# Tuning a nanobody against a DUF2325 domain

The surface this nanobody covers is an exposed beta strand, flanked by loops and two helices, on a DUF2325 domain-containing protein from Peptostreptococcaceae.

Target sequence: MSIVIYGGHDRMERIYIDEAKKIGLKAKVYTYGRNDMTKSIGKSDMVLIFTDTISHKIASTISKEAKKKNIPVIVCHNSSKTSFKNTIKEFVS

Starting nanobody: ELQLVESGGGLVQAGGSLTVSCAASGRTSDIGAMAWSRQAPGKERELVAGIFNNGRTGYADTVKGRFTISRDNAKNTLYLQMNSLKPEDTAMYYCAADLKNVISPRGGYDYWGQGTQVTVSG

The binder's CDR3 pairs backbone to backbone with target strand residues V73 and V75. CDR2 lies over target P72 and F91, while CDR1 reaches target K67. Numbering is sequential along each chain, without an antibody scheme. All structures and binding changes here are computed, not measured. Each swap is made on the best design so far, the template.

## F52L

Leucine replaces CDR2's F52, which rests against target P72, V73 and F91. The binder is predicted to hold on far more loosely than the template does. No reliable pose emerges, perhaps because leucine is too small to cover this patch.

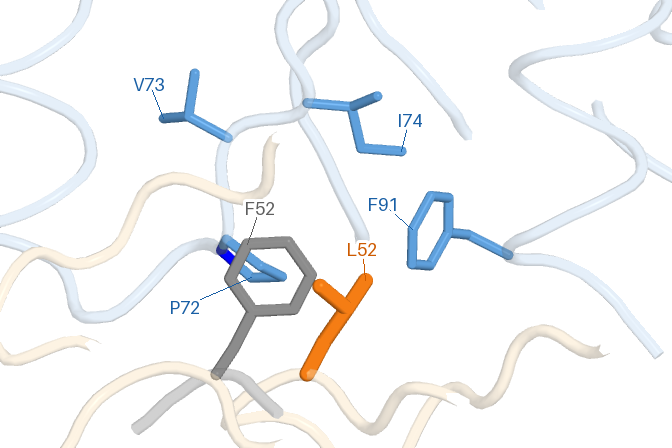
F52L beside target P72, V73, I74 and F91, with the old side chain gray, the new one orange and target residues blue. Each close-up shows one of several predicted models, with close polar atoms joined by dashes; some don't hold up in repeat predictions, and the text doesn't count them.

## T57Y

CDR2's T57, which grazes target E90 and F91, becomes tyrosine. Our model suggests that this hinders recognition of the target. The variant cannot be placed with confidence, so crowding by the larger ring is only a guess.

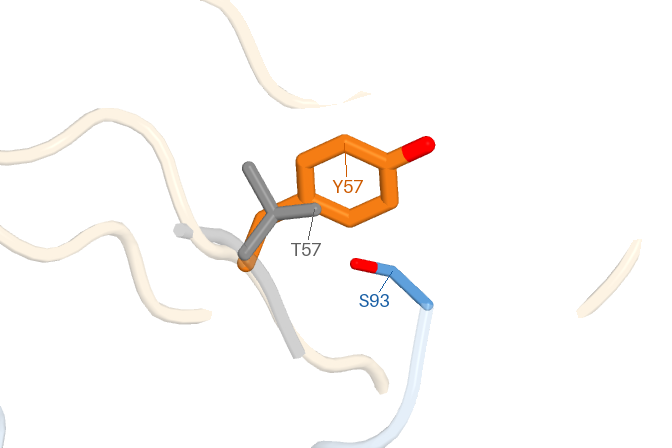
T57Y with target S93.

## F52Y

This swap adds a hydroxyl to binder F52, the ring lying on target P72, V73 and F91. Predicted affinity declines steeply from the template's. There is no dependable pose, but burying a hydroxyl without a hydrogen-bond partner could be costly.

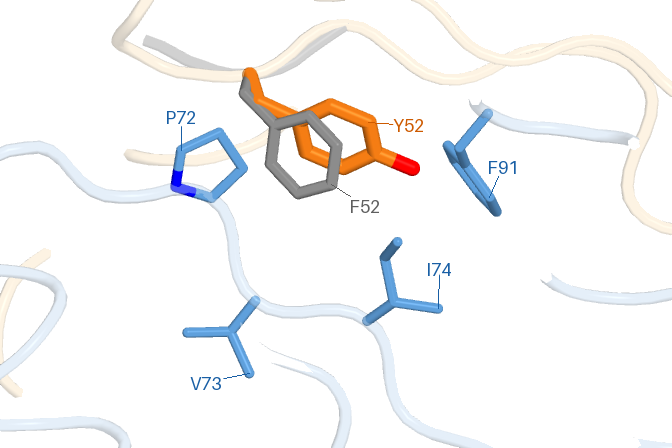
F52Y overlaid on the template's pose, with target P72, V73, I74 and F91.

## P105N

Asparagine replaces CDR3's P105, which lightly brushes target V75, T87 and E90. The expected grip is much looser than the template's. The pose is uncertain; since proline restricts the backbone, its value may lie in shaping the loop.

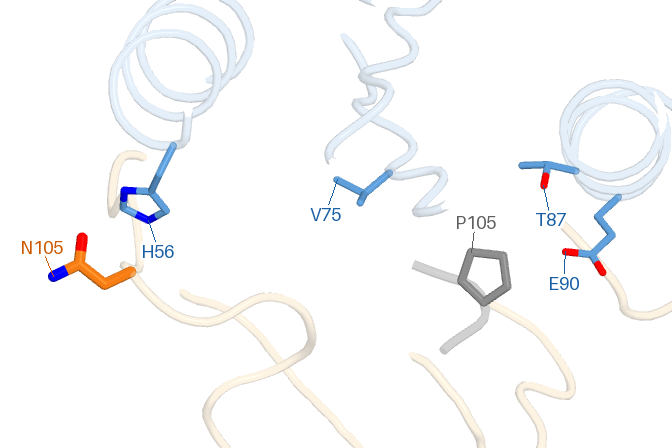
P105N overlaid on the template's pose, with target H56, V75, T87 and E90.

## F52W

Binder F52, on target P72, V73 and F91, becomes tryptophan. Our model suggests that this enhances recognition, and the variant becomes the template.

W52 covers target M46, P72, V73 and I74 and hydrogen-bonds to the V73 backbone. The indole probably helps by combining a broad nonpolar face with an NH donor. Elsewhere, binder L47, R56 and D61 gain contacts with target F91, M1 and E90, respectively, while binder V102 and I103 lose their packing against target V75 and F91.

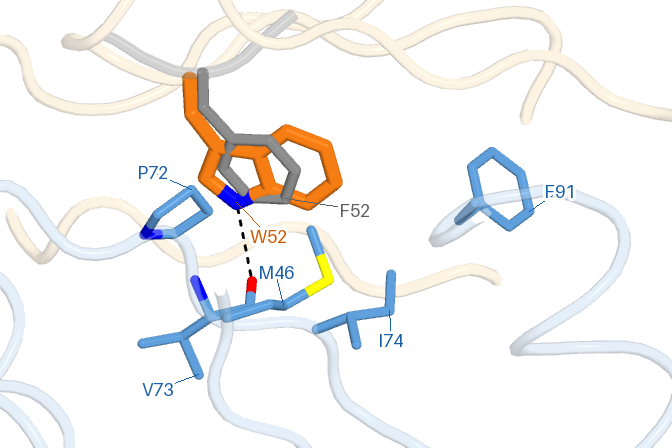
F52W among target M46, P72, V73, I74 and F91.

## K100G

Glycine replaces CDR3's K100, which leans on target S63. Predicted affinity improves, so K100G joins F52W in the template.

G100 only skims target S63 and K67, and binder N53 now packs against target N70. Removing a positive charge near target K67 may help, as may glycine's backbone freedom; this swap cannot separate the two.

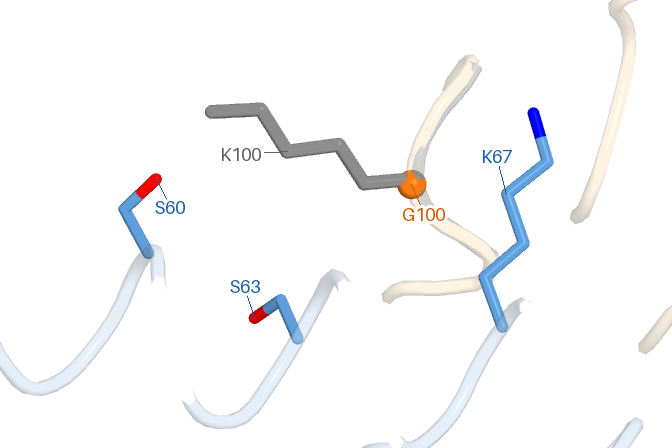
K100G near target S60, S63 and K67.

## N101I

CDR3's N101 becomes isoleucine. The asparagine touches target K67, hydrogen-bonds to the target I71 backbone and pairs its own backbone with target V73. The binder is predicted to hold on far more loosely than the template, and no trustworthy pose results. Isoleucine cannot make the side-chain hydrogen bond, a plausible cause.

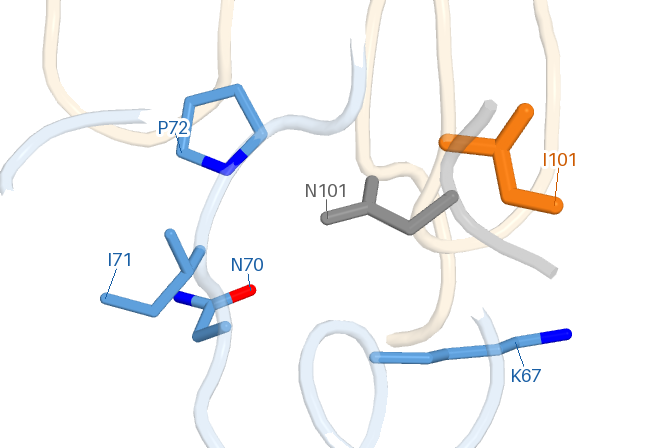
N101I near target K67, N70, I71 and P72.

## N101D

Aspartate replaces binder N101, which contacts target K67, I71 and V73. Our model suggests that this severely hinders recognition. The pose is unresolved, but aspartate keeps asparagine's shape while trading its donor for a negative charge, which would likely suit a backbone carbonyl poorly.

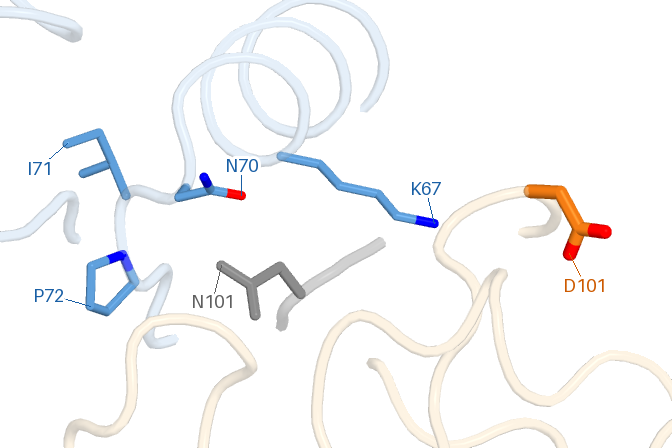
N101D overlaid on the template's pose, with target K67, N70, I71 and P72.

## G58R

CDR2's G58, in faint contact with target E90 and F91, becomes arginine. Computed affinity falls below the template's. R58 reaches target I74, but binder L47 leaves target F91, and binder Y59 and D61 lose their hydrogen bonds to target E90. The added bulk seems to push this region off the helix.

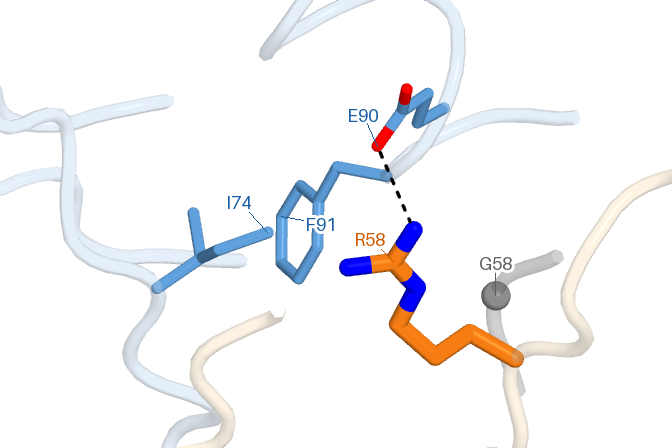
G58R with target I74, E90 and F91.

## R56L

Leucine replaces CDR2's R56, which stretches across target M1, M46 and P72. The modelled hold is looser than the template's. L56 retains only P72, and binder N53 and N101 stop packing against target N70 and K67. Leucine probably lacks the reach to cover the methionines.

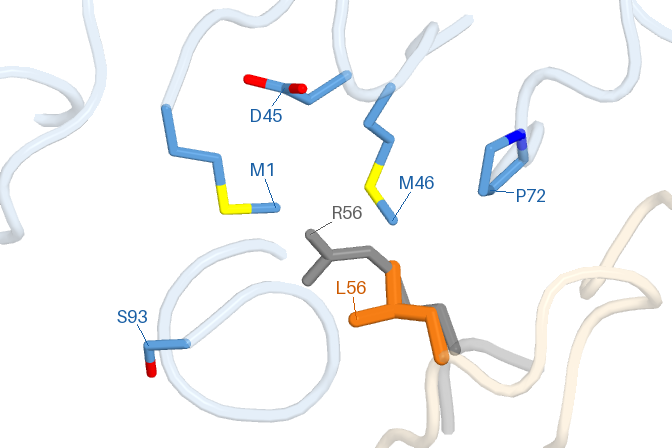
R56L with target M1, D45, M46, P72 and S93.

## G32F

CDR1's G32, which just reaches target K67, becomes phenylalanine. Our model suggests that this greatly hinders recognition. No convincing pose is available; the ring may not fit, or the loop may need glycine's flexibility.

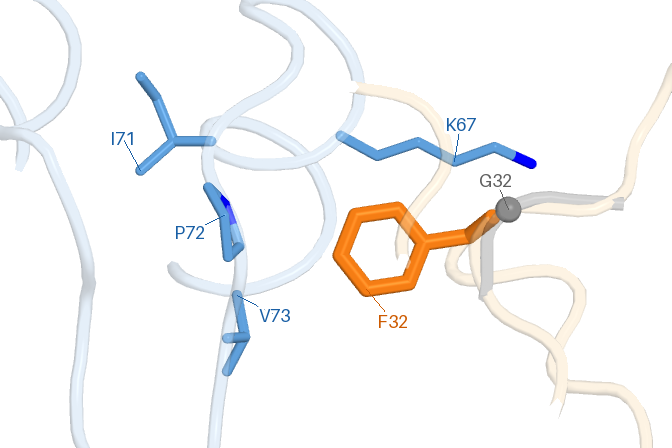
G32F overlaid on the template's pose, with target K67, I71, P72 and V73.

## N101L

Leucine takes the place of binder N101, which contacts target K67, I71 and V73. Predicted affinity drops far below the template's. L101 packs against target K67 and N70 and keeps the V73 pairing, but the I71 hydrogen bond disappears. Binder D30 also loses its bond to target K67, and binder N53 lets go of target N70. Nonpolar packing apparently cannot replace this polar network.

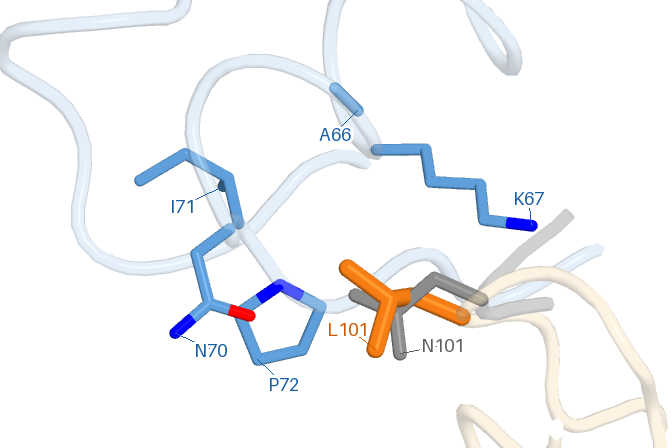
N101L among target A66, K67, N70, I71 and P72.

## N101S

Binder N101, against target K67, I71 and V73, becomes serine. The binder is expected to hold on more loosely than the template. S101 preserves those contacts and binder I103 regains target F91, but binder N53 loses target N70. Keeping the I71 hydrogen bond may explain why serine costs less than isoleucine, aspartate or leucine.

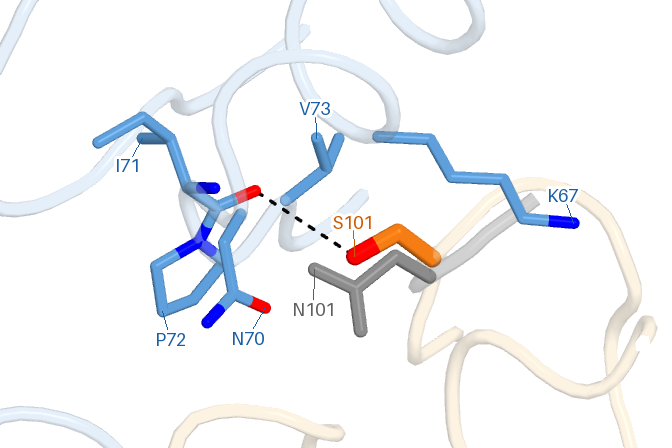
N101S among target K67, N70, I71, P72 and V73.

## N54Q

Glutamine replaces CDR2's N54, which sits on target P72. Our model suggests that this hinders recognition. Q54 keeps P72 and adds a hydrogen bond to the target N70 backbone, while binder N53 stops packing there. The new bond may not repay the disturbed neighbor and the more flexible side chain.

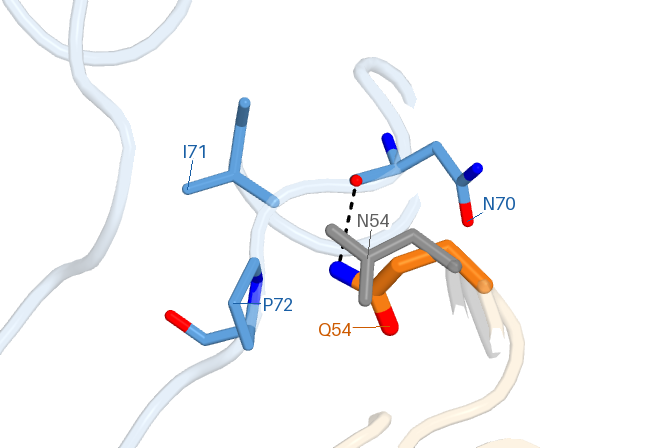
N54Q beside target N70, I71 and P72.

## R56I

Binder R56, spanning target M1, M46 and P72, becomes isoleucine. Computed affinity declines sharply from the template's. I56 touches only P72, and binder W52, N53 and D61 lose contacts with target M46, N70 and E90, respectively. Binder N54 gains a bond to target N70 and binder I103 meets target F91, apparently without compensating. Branching near the backbone may compound the lost reach.

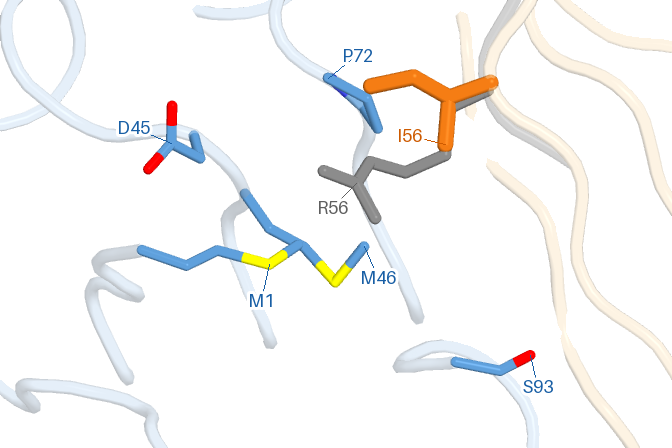
R56I with target M1, D45, M46, P72 and S93.

## Y59N

Asparagine replaces CDR2's Y59, which pairs backbone to backbone with target E90. The binder is predicted to hold on about as tightly as the template, which keeps Y59. N59 makes the same bond, so the side chain probably matters little here.

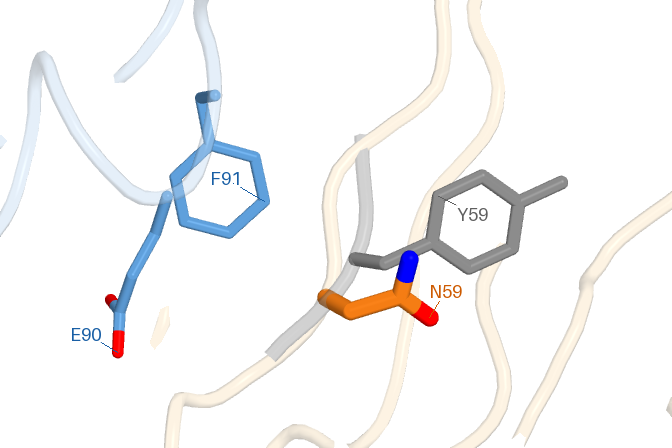
Y59N beside target E90 and F91.

## S104D

CDR3's S104, which in the current template only grazes target V75, becomes aspartate. Our model suggests that this enhances recognition, and the swap is carried forward. D104 packs against target V75 and H77 and hydrogen-bonds to H77. The carboxylate likely reaches the histidine more readily than serine's short hydroxyl does.

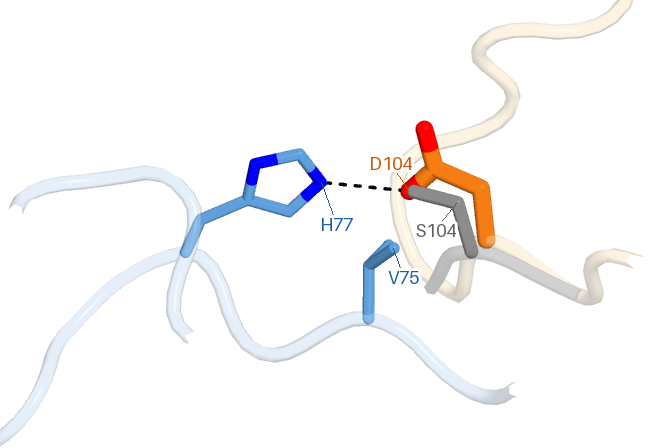
S104D beside target V75 and H77.

## L99D

Aspartate replaces CDR3's L99, whose backbone hydrogen-bonds to target K67. Predicted affinity falls far below the template's, with no reliable pose. A backbone contact alone doesn't explain this; leucine may support the loop's own fold.

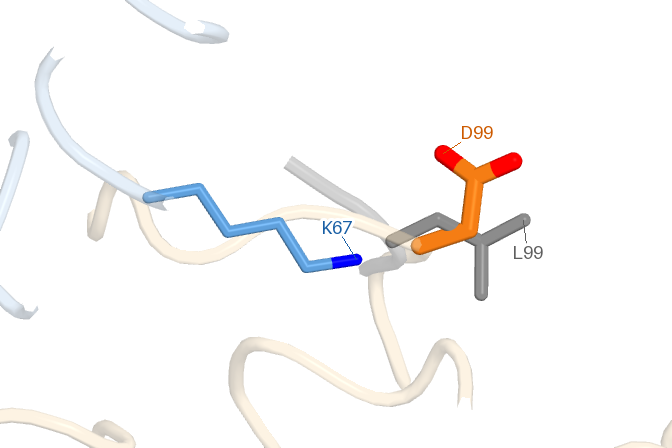
L99D overlaid on the template's pose, with target K67.

## The design with F52W, K100G and S104D

The best design carries these three swaps. It is predicted to bind far better than the starting nanobody, with a confidently modelled interface.

Final sequence: ELQLVESGGGLVQAGGSLTVSCAASGRTSDIGAMAWSRQAPGKERELVAGIWNNGRTGYADTVKGRFTISRDNAKNTLYLQMNSLKPEDTAMYYCAADLGNVIDPRGGYDYWGQGTQVTVSG

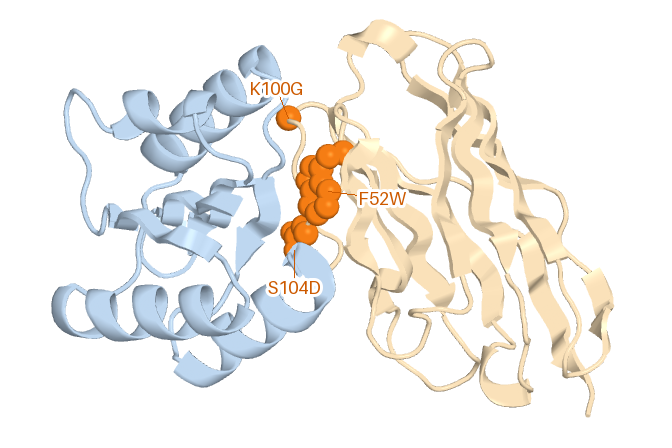
The whole final complex, with the target pale blue, the binder pale orange and the side chains changed from the start as orange spheres.

## What this target wants

The predictions favor a CDR3 whose backbone, at positions 101 and 103, pairs with target V73 and V75. Polar side chains secure both ends of that pairing: asparagine at binder 101 bonds to the target I71 backbone, and aspartate at binder 104 engages target H77. Within the loop, glycine is preferred to lysine at 100, while L99 and P105 are worth keeping, possibly for its shape.

In CDR2, the predictions favor tryptophan at 52, covering the hydrophobic patch around target P72 while bonding to the strand, and a long arginine at 56 that reaches target M1 and M46. Binder N53 holds target N70, and framework residues L47, D61 and K64 meet the target helix at K89 to F91.

They disfavor bulky replacements at binder G32, T57 and G58, shorter branched side chains at 56, glutamine at 54, leucine or tyrosine at 52, and loss of the side-chain donor at 101. On this surface, a new contact should be weighed against those its neighbors give up.